The surface this nanobody covers is part helix and part strand, a hydrophobic patch bordered by acidic side chains and lysines. It belongs to the target, an antibiotic biosynthesis monooxygenase from Rouxiella aceris. All structures and binding effects described here are computed predictions, not measurements.

Target sequence: MEVRIVAPLTVKPEFVEEVTQTLLTIVAASREELGCLQYDLHREIGSSNSFIFYERWRSEEAVAQHEDTEHFKHFVSQLEGKLEKIEIKKMKVLA

Starting nanobody: QVQLVESGGGLVQPGRSLRLSCAASGYNAGFFLFAWYRQAPGKQRELVASIFGPPTHYYADSVKGRFTISRDNGKNTVYLQMNSLKPEDTAVYYCNVDGVFYWGQGTQVTVSS

Numbering runs sequentially along each chain rather than following an antibody scheme. Residues belong to the nanobody unless marked as the target's, and CDR1, CDR2 and CDR3 are its binding loops. Each mutant is built on and compared with the current lead, initially the starting design.

Problem: What happens in CDR3 with G to L at position 99 and F to K at position 101?

Solution: The calculation strongly disfavors the pair. In the current lead, G99 makes a backbone-to-backbone hydrogen bond with target K90, and F101 rests against target E60, K90 and K92. The mutant cannot be placed reliably, so its contacts are unknown and neither swap can be blamed alone.

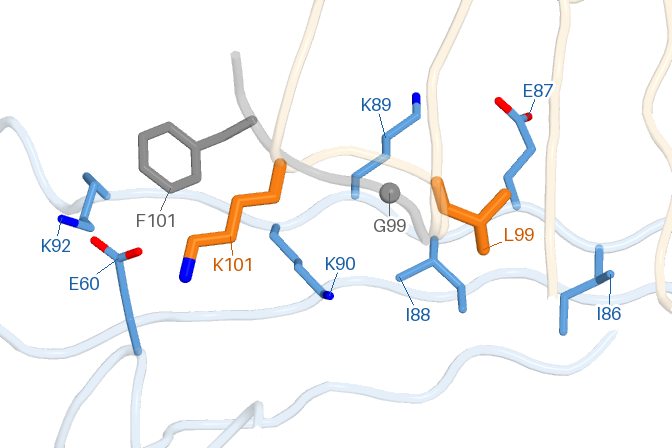
Swaps at 99 and 101 overlaid on the earlier pose near target E60, K90 and K92, with old side chains gray, new ones orange and target residues blue. Here and below, any dashes link polar atoms that lie close in one sampled model; the discussion ignores those that don't recur across predictions.

Problem: How does F to Y at position 52, in CDR2, fare?

Solution: It is strongly disfavored. Either ring sits against target V76, L79, L83 and I86, but the mutant loses F32's contact with target E67 and P54's with target E80. Tyrosine's hydroxyl is probably costly to bury among side chains that offer it no hydrogen bond.

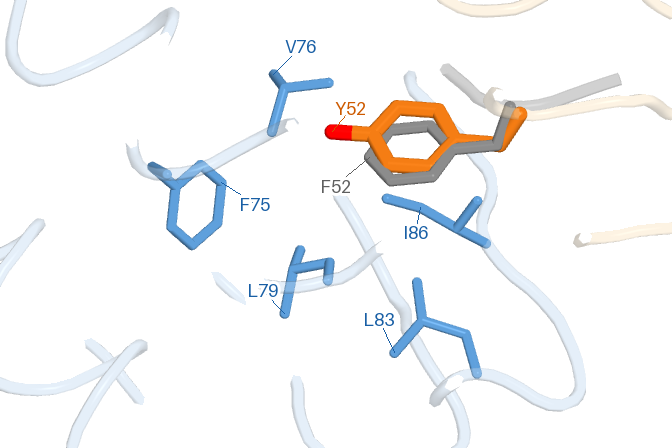
F to Y at position 52, with target V76, L79, L83 and I86.

Problem: What about T to R at position 56, in CDR2, with F to E at position 101?

Solution: This mutant is heavily disfavored. T56 ordinarily hydrogen-bonds to the backbone of target G81, but no dependable arrangement emerges after the swaps. Arginine may be too bulky there, or glutamate may repel target E60, which the F101 ring contacts.

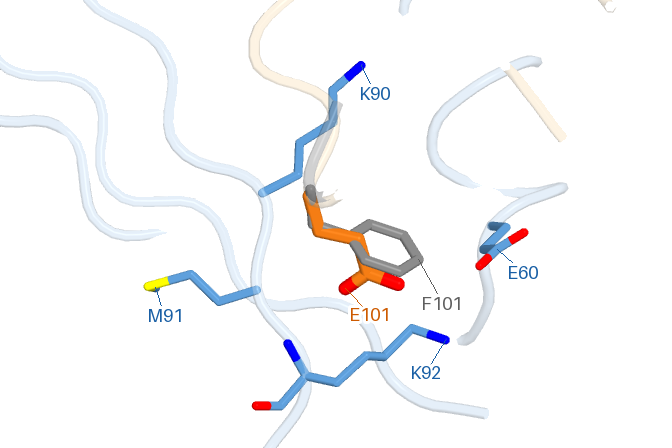
F to E at position 101, with target E60, K90 and K92.

Problem: What comes of F to Y at position 32, in CDR1, plus Y to N at position 58, in CDR2?

Solution: Together they are strongly disfavored. Y32 keeps phenylalanine's contacts with target E67, F72 and V76 but loses target I88, while N58 still meets target K85. Hydrogen bonds from framework residue Y37 to target E87 and from T56 to target G81 disappear. Either swap could be responsible.

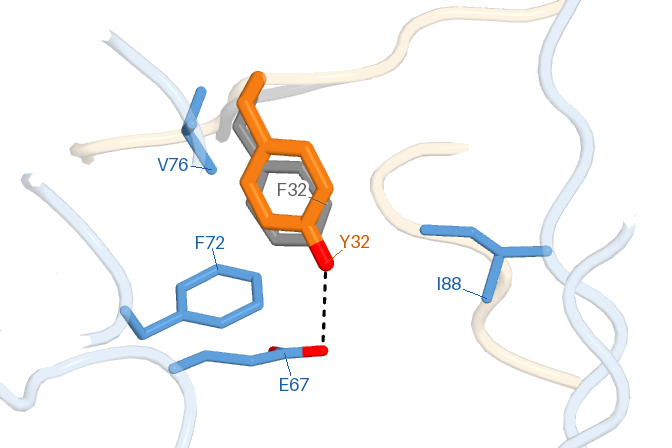
F to Y at position 32, with target E67, F72, V76 and I88.

Problem: And F to R at position 32, alone?

Solution: The calculation disfavors it by a wide margin. With the ring that touches target F72, V76 and I88 gone, the nanobody has no trustworthy placement. A flexible, charged side chain seems poorly suited to this hydrophobic patch.

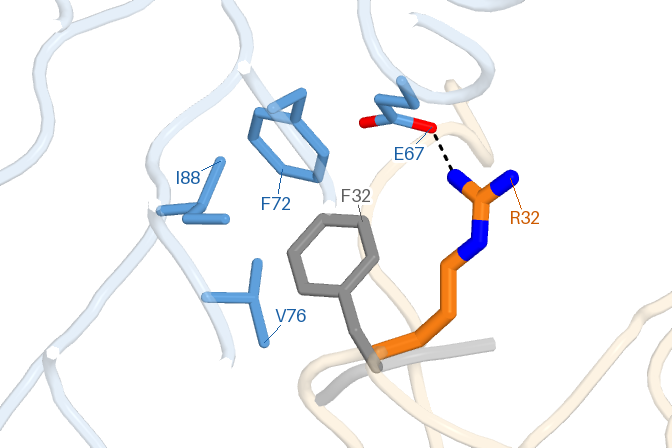
F to R at position 32, with target E67, F72, V76 and I88.

Problem: What follows from P to S at position 55, in CDR2, and D to N at position 98, in CDR3?

Solution: The calculation favors this mutant, which becomes the current lead. Where proline only grazes target E80, S55 hydrogen-bonds to it through backbone and side chain. N98 keeps the backbone bond to target K90 while removing a negative charge beside target E67. T56 also gains hydrogen bonds to target E80, and Y27 to target E67. Added polar contacts and reduced repulsion may both help, though their shares cannot be separated.

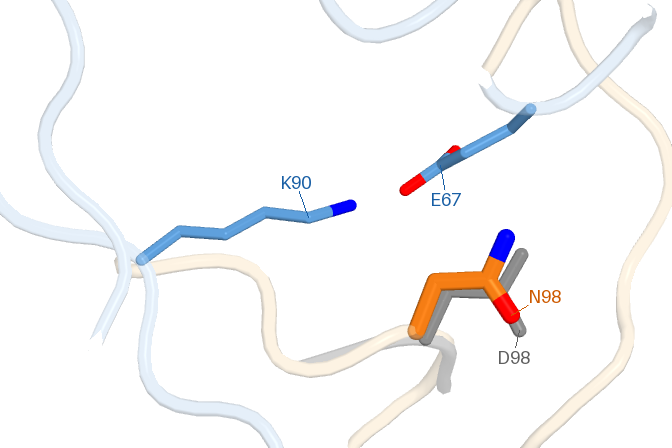
D to N at position 98, with target E67 and K90.

Problem: What does P to G at position 54, in CDR2, do?

Solution: The calculation is essentially indifferent, and proline stays. Packing against target E80 gives way to a backbone hydrogen bond with the same residue, apparently an even trade.

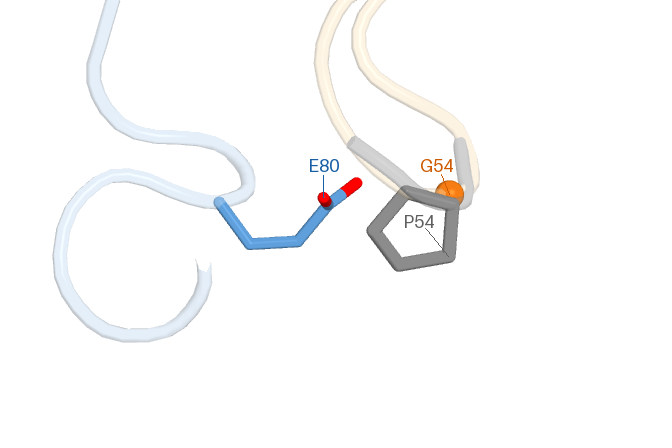
P to G at position 54, with target E80.

Problem: How about T to V at position 56?

Solution: Valine is disfavored. Threonine hydrogen-bonds to target E80 and the backbone of target G81, whereas valine merely leans on target E80. The side chains are similar in size and shape, which points to threonine's hydroxyl as the useful feature.

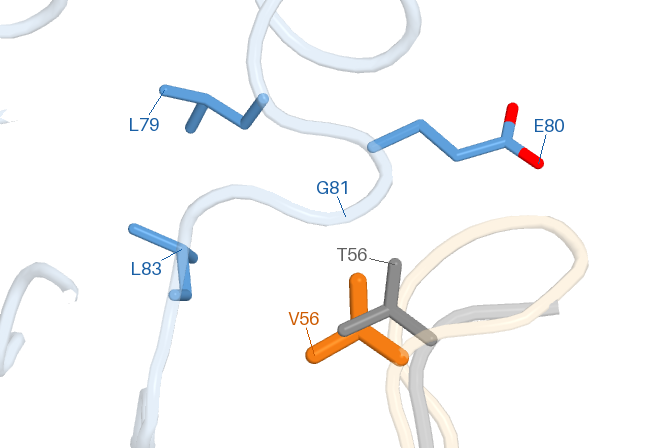
T to V at position 56, with target E80 and G81.

Problem: What results from F to L at position 32 with F to K at position 101?

Solution: The combination is strongly disfavored. It removes the rings lying against the target's F72 patch and its E60, K90 and K92 cluster, and no reliable complex is predicted. Lost aromatic packing is a plausible cause, at either site or both.

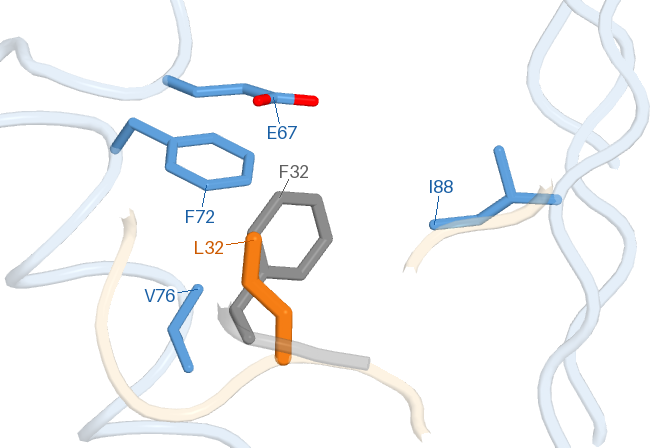
F to L at position 32, with target E67, F72, V76 and I88.

Problem: Where does G to D at position 30, in CDR1, leave the design?

Solution: It is neither favored nor disfavored, so glycine remains. G30 has no steady contact here, and aspartate only brushes target K73. The opposite charges presumably meet too loosely to matter.

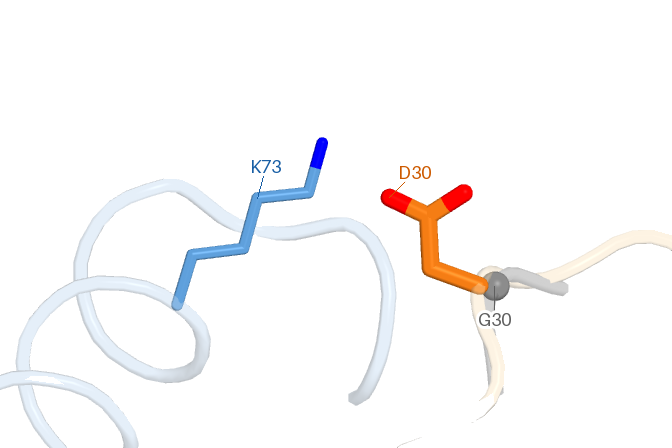
G to D at position 30, with target K73.

Problem: What happens in CDR2 with S to R at position 50 and S to G at position 55?

Solution: The calculation sharply disfavors them. S50 hardly reaches target I86, while R50 forms a salt bridge with target E87. But G55 gives up serine's hydrogen bonds to target E80, and the nanobody shifts. Framework residue L47 leaves target E87, and target E80 loses both P54's packing and T56's backbone bond. The salt bridge seemingly cannot repay that disruption.

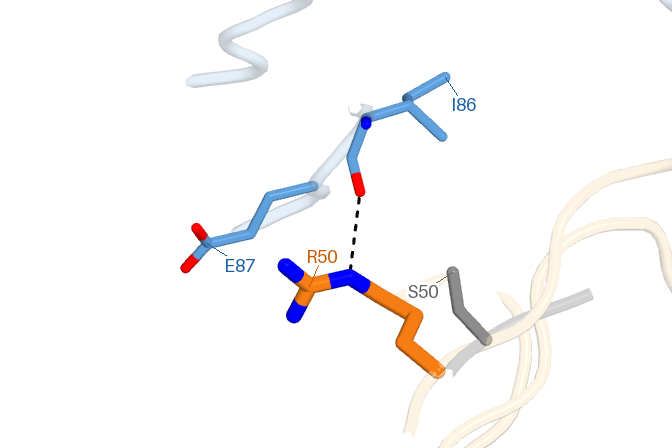
S to R at position 50, with target I86 and E87.

Problem: How does Y to R at position 102, in CDR3, compare?

Solution: The calculation shows no real preference, and tyrosine is kept. A salt bridge replaces tyrosine's hydrogen bond and packing with target E60. F101 trades target K92 for target V3 and V63, and G99 loses its bond to target K90. Gains and losses appear to cancel.

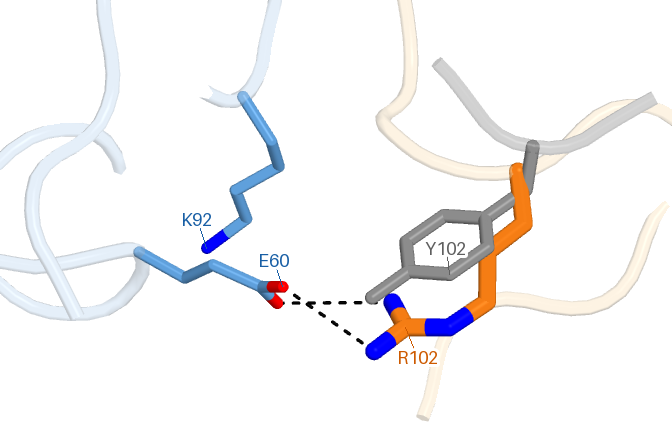
Y to R at position 102, with target E60 and K92.

Problem: What is the effect of F to L at position 31, in CDR1?

Solution: Leucine is favored by the calculation and joins the current lead. Neither side chain steadily touches the target, yet new hydrogen bonds link the G30 backbone to target D68 and N98 to target E67. The benefit looks indirect, perhaps arising from how the loop settles.

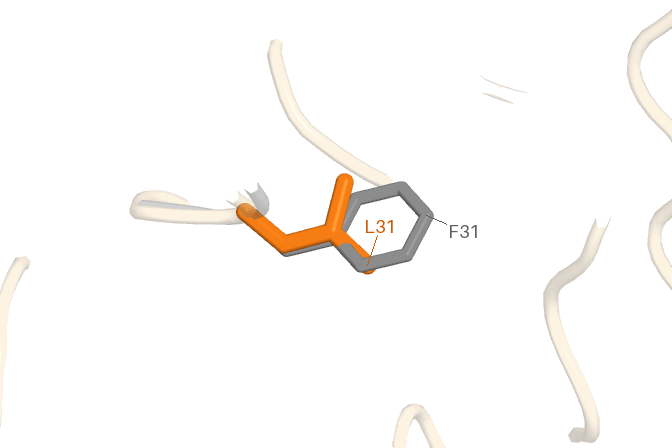
F to L at position 31, with no target residue close enough to draw.

Problem: What about Y to R at position 58 alongside Y to F at position 102?

Solution: This pair is heavily disfavored. R58 gains a salt bridge to target E87 but brings positive charge against target K85, tyrosine's packing partner. F102, lacking the hydroxyl, loses steady contact with target E60. Target E87 also loses Y37's hydrogen bond and L47's packing, so several changes may contribute.

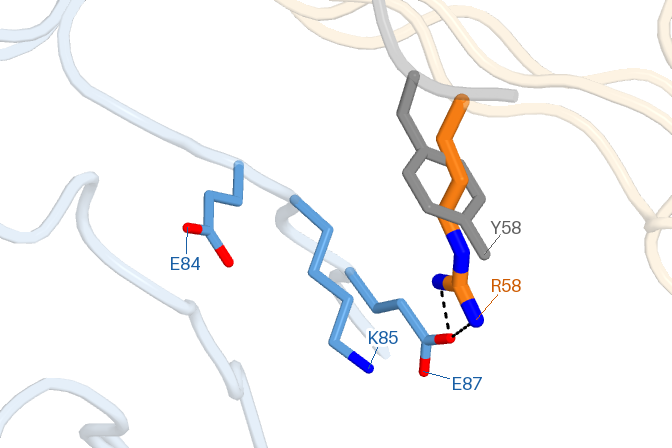
Y to R at position 58, with target E84, K85 and E87.

Problem: How do N to T at position 28, in CDR1, and F to K at position 101 fare?

Solution: The calculation disfavors the mutant. Position 28 skims target A64 either way. K101 forms a salt bridge with target E60 and still meets target K90, but lacks the ring's contact with target K92. CDR1 also loosens: Y27 and A29 lose packing with target E67 and A64, and G30 its bond to target D68. The cost could come from either swap.

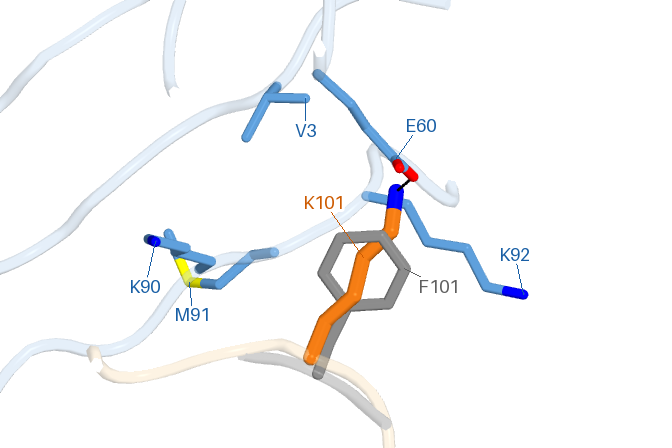
F to K at position 101, with target E60, K90 and K92.

Problem: What does Y to P at position 58 bring?

Solution: Proline is strongly disfavored. Tyrosine's contact with target K85 vanishes, as do the same CDR1 contacts with target A64, E67 and D68, although Y37 and L47 gain some packing. Besides removing the aromatic ring, proline may distort the local backbone.

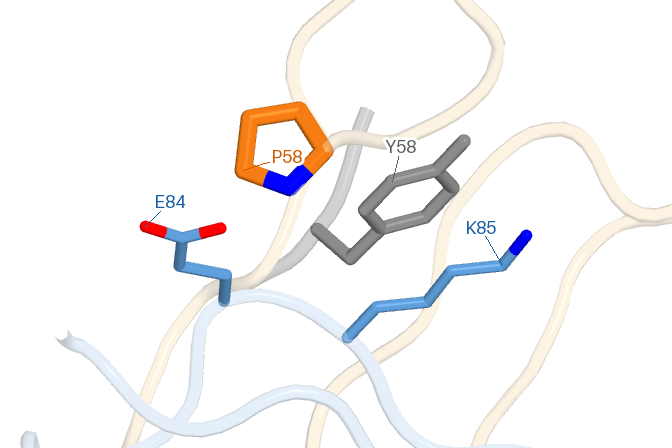
Y to P at position 58, with target E84 and K85.

Problem: What comes of L to E at position 33, in CDR1, with N to Q at position 98?

Solution: The calculation disfavors this by a large margin. In the current lead, L33 lies against target I88, and N98 hydrogen-bonds to target E67 and K90. The mutant's placement is too uncertain to assign contacts. Charge beside a hydrophobic residue may be costly, as may glutamine's extra length.

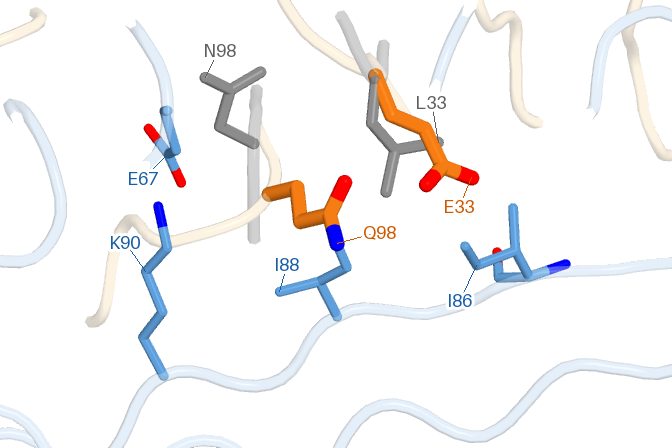
Swaps at 33 and 98 overlaid on the earlier pose, with target E67, I88 and K90.

Problem: What happens with A to G at position 29, in CDR1, and P to R at position 54?

Solution: Neither version is clearly favored, so the current lead stands. G29 loses alanine's contact with target A64, while R54 replaces proline's packing with a backbone hydrogen bond to target E80. Target E67 loses Y27's packing and N98's bond, and target D68 its bond from G30. The contacts do not explain why this costs so little.

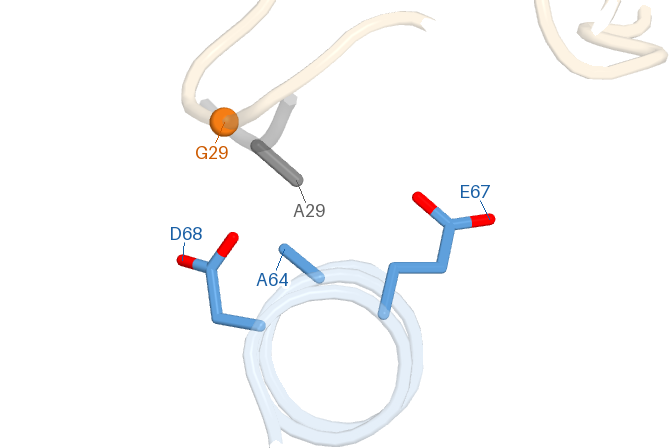
A to G at position 29, with target A64, E67 and D68.

The best design carries F to L at position 31, P to S at position 55 and D to N at position 98. The calculation strongly favors it over the start and predicts its interface with confidence.

Final nanobody: QVQLVESGGGLVQPGRSLRLSCAASGYNAGLFLFAWYRQAPGKQRELVASIFGPSTHYYADSVKGRFTISRDNGKNTVYLQMNSLKPEDTAVYYCNVNGVFYWGQGTQVTVSS

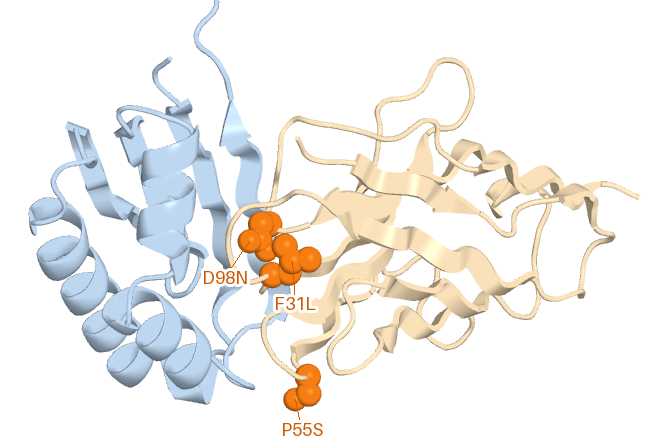
The final complex, with the target pale blue, the nanobody pale orange and side chains that differ from the start as orange spheres.

Against this target, the predictions favor a hydrophobic center: F32 against target F72, V76 and I88, L33 beside target I88, and F52 against target V76, L79, L83 and I86. Arginine at 32 or an added hydroxyl at 52 is enough for a large predicted loss. Y58 against target K85 and F101 against target E60, K90 and K92 also look worth keeping, although 101 is never changed alone.

Around that center, the predictions favor neutral hydrogen-bonding side chains facing the target's acids: S55 and T56 at target E80, Y27 and N98 at target E67, and Y37 at target E87. Target E60 accepts tyrosine or arginine at 102, position 54 tolerates change, and leucine is preferred to phenylalanine at 31 without any steady contact. The calculations suggest avoiding like charges near target E67 or K85, proline at 58 and loss of the hydroxyl at 56. Charge pairing is no shortcut, since no mutant that adds a salt bridge is favored.